The target is phosphoribosylformylglycinamidine synthase subunit PurS, from Propionibacteriaceae: MGFFSRSKSNKSADNNKSSQQEQVAPGQVSETDRAKRVVVNVMPKPEILDPQGKAVSASLRRLGYEGLSVRQGKRFEIEVEGEITDERLEQIRHAAETLLANTVIEKFDVTVEMA

The starting binder is a nanobody, numbered sequentially along its chain: EVQLVESGGGLVQPGGSLRLSCAASGRTSGINRMAWFRQAPGQEREFVAGINIRFDIFLYADSVRGRFTNSRDNSKNTLYLQMNSLRAEDTAVYYCAASRSPRLLVSPDPSGYDYWGQGTLVTVSS

This is the structural model for those sequences.
């Protein structure tokens, strides 16, 4: 709209704030529309040996750090174009199960980050 | 028929920690989404954190990301909210909410939840 000539061309010079605010108030749900990424954290299952974490723990001991036990995981930050829908989340979970984690020995969780 | 009971609130200094619990009882079959909301005096109810308990899909409000963590006990119908690095602006009554929605992502909108607890007060005061 050019500048605010709403009453001329717009039958809804209902830039009335209550109507728009009510749409925007439910569109406060737009915080989910503003979610910009999905994070997948992958960790070895507790009962599974973590060779990389053991190697790090050993290196820390050689450097003089005592009393530390380390388990290593992976964090994937996935930028999503558009809205994060159920279909998109199913795709991301499928990718996590088949590509990002070896679910025999690892577990993962999925976190949606709101903007 | 579903009852949610929050506990664990209290008075804590800034930088401190609290852990809230939400015990669900009754006909909990099919409850997929659970969430924490909070309401400070004179403010609207605000989403804090949520989880799809069937698929372990989490959502956090930006203001609490990195400080608050949802978790649950698989053997019980209990949702936990671990609150660390508390600030004065975290002072509020915290409510647990739940729904049977088939959606994967929890809703940050209170209207997405059918069941509510009575709340537990958290006061962060220096």
């Amino acid at each position: 709209m050019g500048f605010f000539s709403r009453s001329k061309s717009n039958k809804s010079a209902d830039n009335n704030k209550s109507s728009q605010q009510e749409q925007v108030a439910p569109g406060q749900v737009s915080e989910t529309d503003r979610a910009k990424r999905v994070v997948v954290n992958v960790m070895p299952k507790p009962e599974i040996l973590d060779p990389q974490g053991k190697a790090v723990s050993a290196s820390l001991r050689r450097l003089g750090y005592e009393g530390l036990s380390v388990r290593q995981g992976k964090r994937f930050e996935i930028e999503v174009e558009g809205e994060i829908t159920d279909e998109r989340l199913e795709q991301i979970r499928h990718a996590a199960e088949t590509l990002l984690a070896n679910t025999v020995i690892e577990k993962f969780d999925v976190t949606v980050e709101m903007a | 028929e579903v009852q949610l009971v929050e506990s664990g609130g209290g008075l804590v200094q800034p930088g401190g920690s609290l852990r809230l619990s939400c015990a669900a009882s009754g006909r909990t079959s099919g409850i997929n989404r659970m969430a924490w909301f909070r309401q400070a005096p004179g403010q609207e109810r605000e989403f804090v954190a949520g989880i799809n308990i069937r698929f372990d899909i989490f959502l956090y409000a930006d203001s609490v990301r990195g400080r608050f963590t949802n978790s649950r006990d698989n053997s019980k119908n209990t949702l936990y909210l671990q609150m660390n690095s508390l600030r004065a602006e975290d002072t509020a009554v915290y409510y647990c909410a739940a729904s049977r929605s088939p959606r994967l992502l929890v809703s940050p909108d209170p209207s997405g939840y059918d069941y509510w607890g009575q709340g537990t007060l958290v006061t962060v005061s220096s």

All structures and effects on binding here are computed, not measured.

Q: In the binder's CDR2 loop, L59 rests against target V112 and M114. Is L to Y at position 59 bad news for predicted binding?

A: No, it is good news, and this becomes the running best. Y59 also reaches target L89. The binder shifts, its Y60 forming backbone hydrogen bonds with target V112 and M114, and its D62 a salt bridge with target K36. An aromatic ring probably suits this hydrophobic patch.

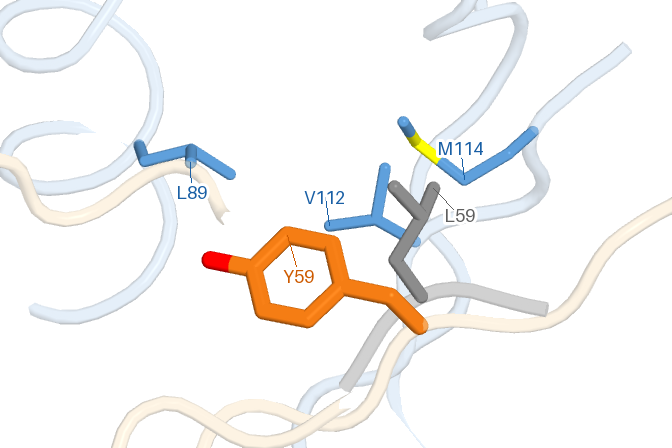
L to Y at position 59 beside target L89, V112 and M114, with the old side chain gray, the new orange and the target blue. Dashes in these pictures mark polar contacts in a single prediction; a bond that most other predictions lack is treated as absent in the text.

Q: Binder I31 in CDR1 has no lasting contact, while L105 in CDR3 lies against target T32, T85 and L89. What is the net predicted effect of I to F at position 31 with L to A at position 105?

A: A large loss in binding. F31 finds no steady partner, and A105 keeps only a backbone hydrogen bond to target D86. Alanine probably leaves a hydrophobic gap, though neither change is tested alone.

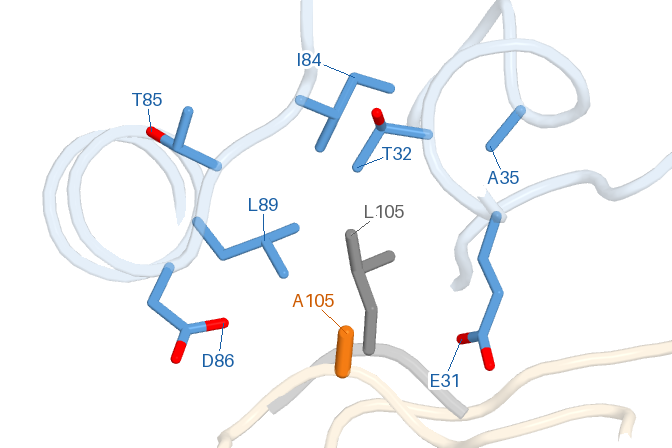
L to A at position 105, with target T32, T85, D86 and L89.

Q: Alongside L105's contacts, binder S107 touches target E31. Do L to P at position 105 and S to D at position 107 favour or disfavour binding?

A: They strongly disfavour predicted binding, and no reliable placement emerges. Proline lacks a backbone hydrogen to donate, and aspartate may repel E31, so either could be responsible.

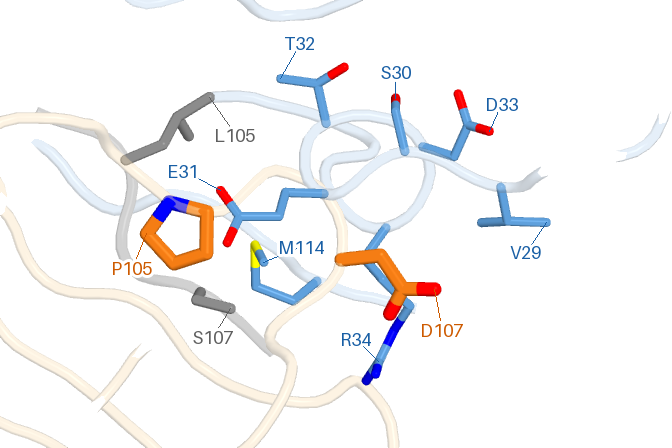
L to P at position 105 and S to D at position 107, overlaid on the earlier pose near target E31, T32 and M114.

Q: Binder T28 in CDR1 has no steady contact, and F55 in CDR2 leans on target R93. How do T to Y at position 28 and F to K at position 55 alter predicted affinity?

A: They probably raise it, and both carry forward. The binder shifts, yet Y28 gains no stable contact and K55 only grazes R93. The contacts do not explain the gain.

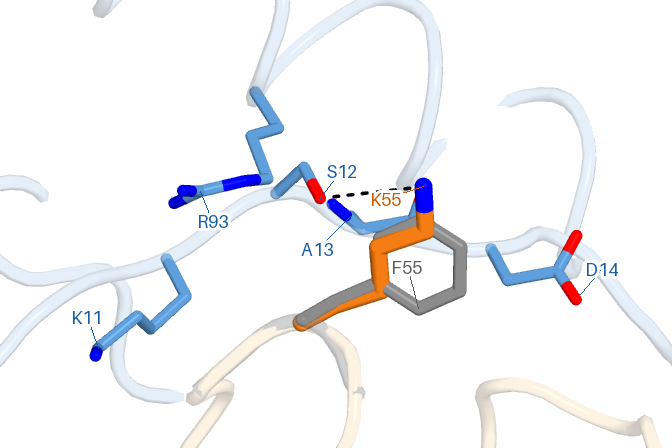
F to K at position 55, with target R93 and K11 to D14.

Q: Binder R103 in CDR3 just brushes target D86. Could R to T at position 103 boost binding?

A: No, it is predicted to reduce binding. Threonine also barely reaches D86. Losing a positive charge near this acidic residue is a plausible cause.

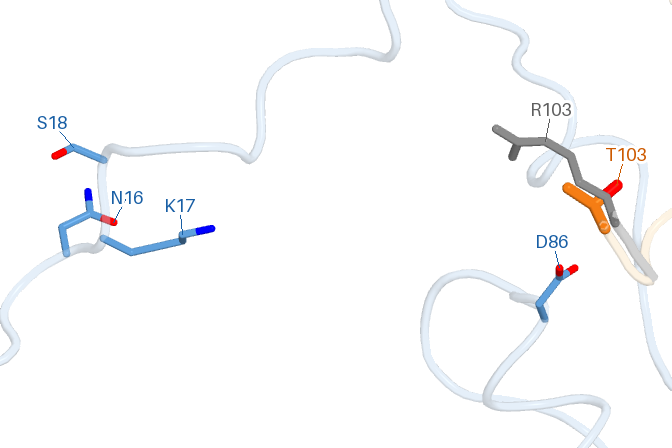
R to T at position 103, with target D86 and N16 to S18.

Q: Binder K55 grazes target R93, and P108 in CDR3 sits against target E31, R34 and M114. Is the interaction likely to be reinforced by K to R at position 55 with P to Q at position 108?

A: No, it is predicted to stay about as it is, so the running best stands. R55 forms a salt bridge with target E90, and Q108 hydrogen-bonds to target T32, D33 and A115. However, R55 crowds the positive R93, and binder R33 loses a salt bridge to target E31. Gains and costs may cancel.

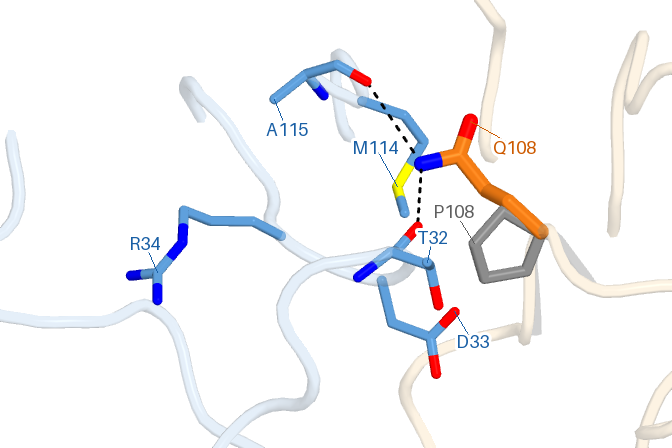
P to Q at position 108, with target T32, D33, R34, M114 and A115.

Q: Binder D56 in CDR2 hardly meets target V110, while L104 in CDR3 presses on target D86, L89 and E90. Is D to W at position 56 with L to Y at position 104 bad news?

A: Yes, predicted binding weakens. W56 remains marginal, while Y104 keeps leucine's contacts and adds a hydrogen bond to E90. The added bulk may fit poorly, but the contacts leave the loss unexplained.

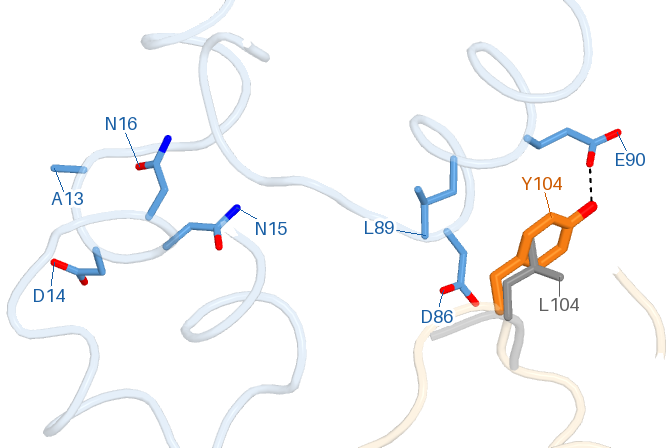
L to Y at position 104, with target D86, L89 and E90.

Q: Binder L104 contacts target D86, L89 and E90, and L105 contacts target T32, T85, D86 and L89. What is the net effect of L to I at position 104 with L to F at position 105?

A: A predicted gain in binding, giving a new running best. I104 keeps the same partners, while F105 spreads across target E31, T32, A35, L89 and M114. The ring probably fills this largely nonpolar hollow better, though the two changes share the credit.

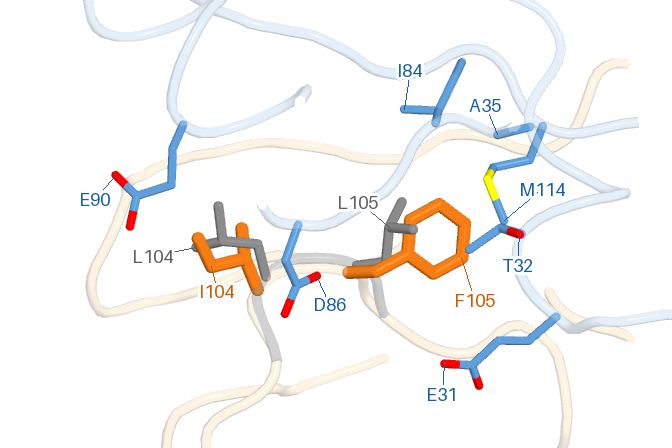
L to I at position 104 and L to F at position 105, with target E31, T32, A35, D86, E90 and M114.

Q: Binder Y59 lies on target V112 and M114, and R103 now forms salt bridges with target E31 and D86. Do Y to V at position 59 and R to Y at position 103 favour or disfavour binding?

A: They heavily disfavour predicted binding, and are dropped. V59 keeps its partners, but Y103 loses both bridges, and binder F47 and I57 slip off target M114 and V110. Lost charge and a smaller side chain at 59 may both contribute.

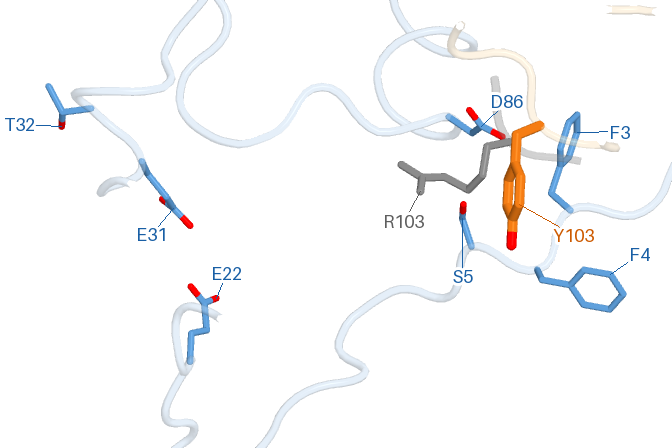
R to Y at position 103, with target E31, T32 and D86.

Q: Binder R103 bridges those two target acids, whereas Y115 in CDR3 has no regular partner. How do R to Y at position 103 and Y to G at position 115 alter predicted affinity?

A: They probably lower it. Y103 merely skims target D86 and a stretch around V24, and G115 makes no steady contact. The missing salt bridges are again suspect, though glycine could also loosen the loop.

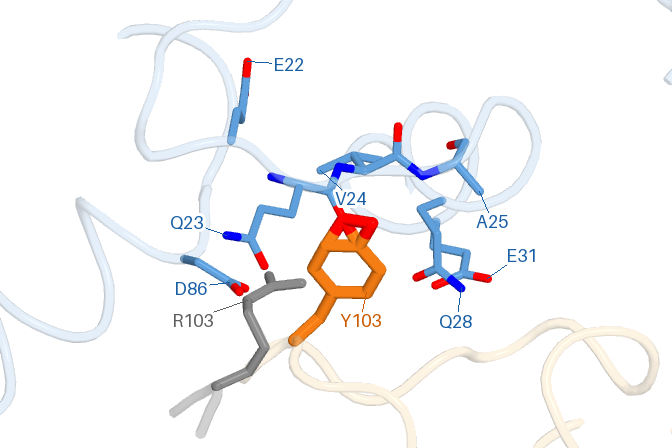
R to Y at position 103, with target V24, Q28, E31 and D86.

Q: Binder F105 covers target E31, T32, A35, L89 and M114. Could F to W at position 105 boost binding?

A: No, it is expected to reduce binding. W105 gains a hydrogen bond to E31 but loses L89 as the binder moves. The double ring seems too large for the hollow.

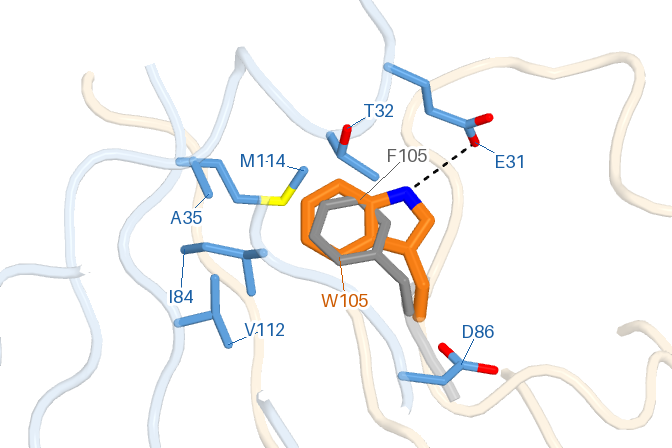
F to W at position 105, with target E31, T32, A35 and M114.

Q: Binder I57 in CDR2 rests on target V110, and R103 pairs with target E31 and D86. Is the interaction likely to be reinforced by I to T at position 57 with R to M at position 103?

A: No, it is predicted to be severely undermined, and the binder's position becomes uncertain. Threonine is less hydrophobic and methionine is uncharged, so two separate holds may weaken at once.

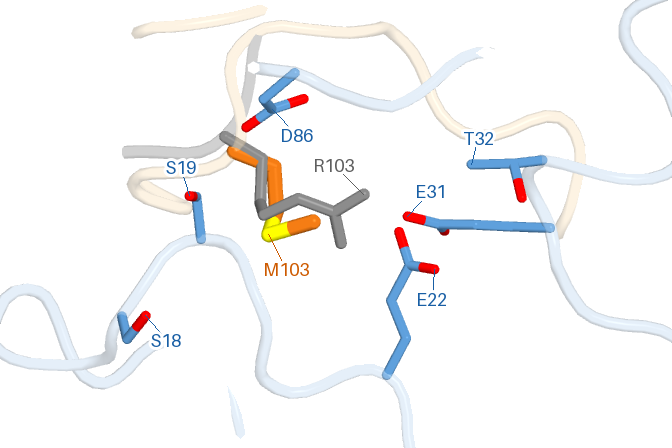
R to M at position 103, overlaid on the earlier pose near target E31 and D86.

Q: Binder Y59 contacts target V112 and M114. Is Y to F at position 59 bad news for predicted binding?

A: No, it is neither good nor bad, and tyrosine stays. F59 keeps both contacts and touches target L89. This suggests that the ring matters more than its hydroxyl.

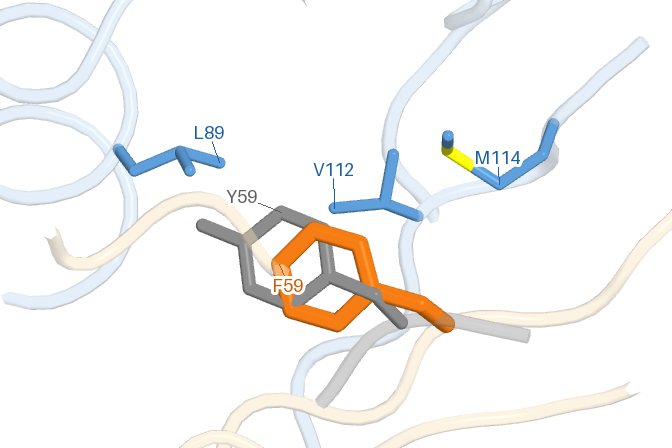
Y to F at position 59, with target L89, V112 and M114.

Q: Next to Y59, binder F58 makes backbone hydrogen bonds with target V110 and V112. What is the net effect of F to W at position 58 with Y to W at position 59?

A: A predicted loss in binding. The backbone bonds survive and W59 adds target L89, but binder F47 loses target M114. Two adjacent tryptophans may crowd the target's strand.

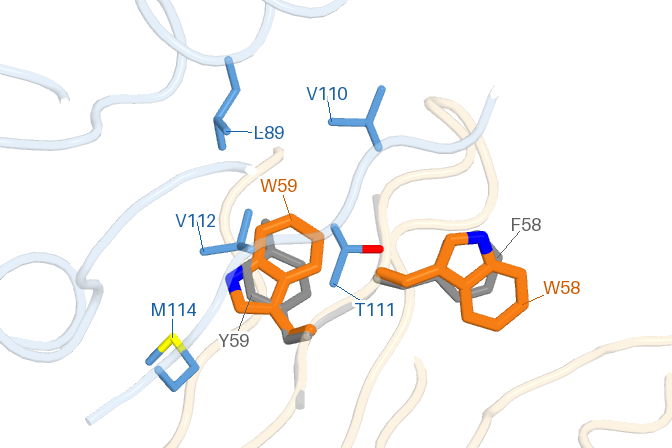
F to W at position 58 and Y to W at position 59, with target L89, V110, V112 and M114.

Q: Binder F58 pairs with that strand, and I104 meets target D86, L89 and E90. Do F to Y at position 58 and I to L at position 104 favour or disfavour binding?

A: They disfavour predicted binding. The binder shifts, but both positions keep their partners, so the contacts offer no explanation.

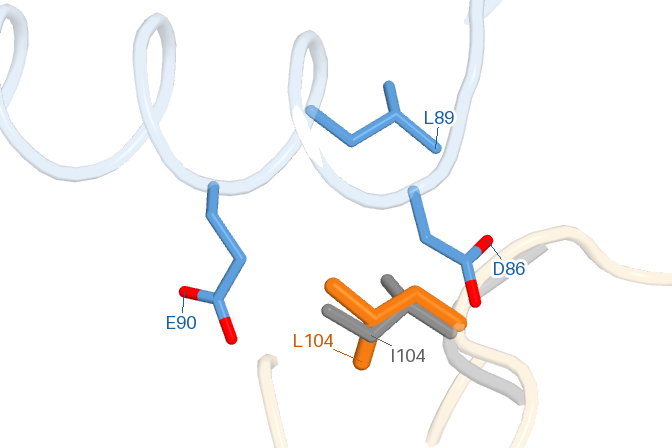
I to L at position 104, with target D86, L89 and E90.

Q: Binder P102 in CDR3 has no consistent target contact. How does P to H at position 102 alter predicted affinity?

A: It probably leaves it unchanged, and proline stays. H102 only brushes target F4 and D86, apparently too lightly to matter.

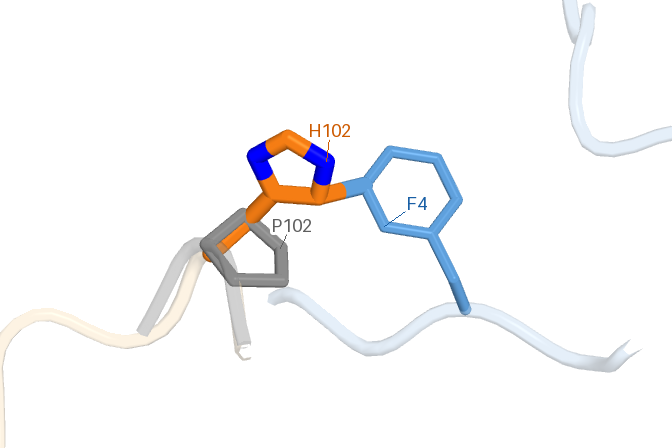
P to H at position 102, with target F4.

Q: Binder I57 touches target V110, and F105 fills the hollow by target A35, L89 and M114. Could I to L at position 57 with F to N at position 105 boost binding?

A: No, predicted binding falls sharply. L57 keeps V110. N105 hydrogen-bonds to the backbone of target I84 but gives up most of the ring's contacts, and binder D62 loses its salt bridge to target K36. A small polar residue probably fills the hollow poorly, though the change at 57 may contribute.

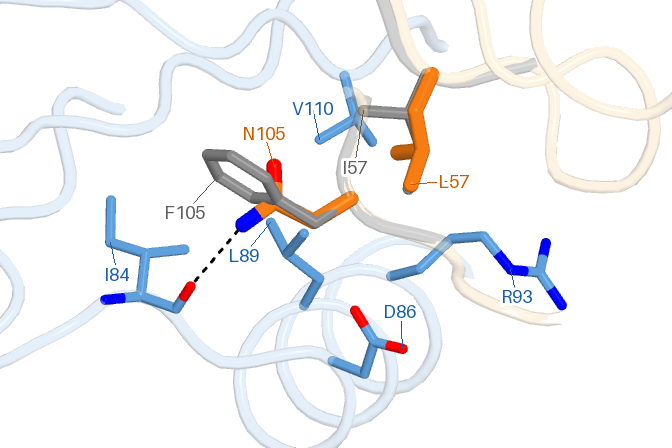
I to L at position 57 and F to N at position 105, with target I84, D86, L89 and V110.

The best design overall carries Y28, K55, Y59, I104 and F105, and is predicted to bind far better than the start: EVQLVESGGGLVQPGGSLRLSCAASGRYSGINRMAWFRQAPGQEREFVAGINIRKDIFYYADSVRGRFTNSRDNSKNTLYLQMNSLRAEDTAVYYCAASRSPRIFVSPDPSGYDYWGQGTLVTVSS

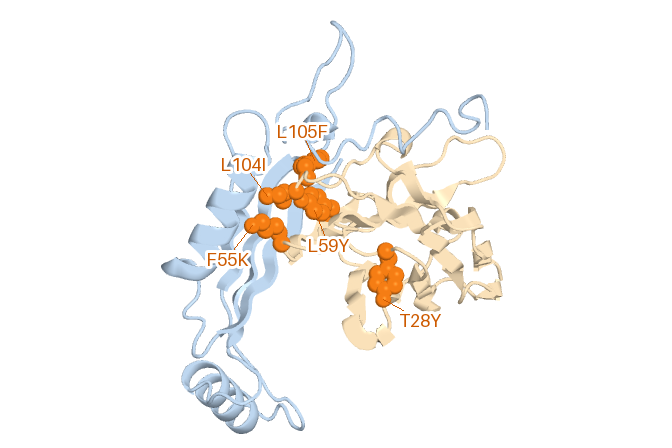
The final complex, with the target pale blue, the binder pale orange and changed side chains as orange spheres.

The predictions favour a binder that holds this target in two places. Along the target strand from V110 to M114, binder F58 and Y60 pair through their backbones, flanked by a hydrophobic I57 and a single aromatic ring, Y or F, at 59. Binder D62, R65 and K55 add salt bridges to target K36, E113 and E90, respectively.

In CDR3, the predictions favour arginine at 103 facing target E31 and D86, isoleucine at 104 against the helix bearing target L89, and phenylalanine at 105 in the neighbouring hollow. They argue against removing the charge at 103, or putting a small, polar or oversized residue at 105. Tryptophans at 58 and 59 together also fare worse, and an extra hydrogen bond is no guarantee of stronger predicted binding.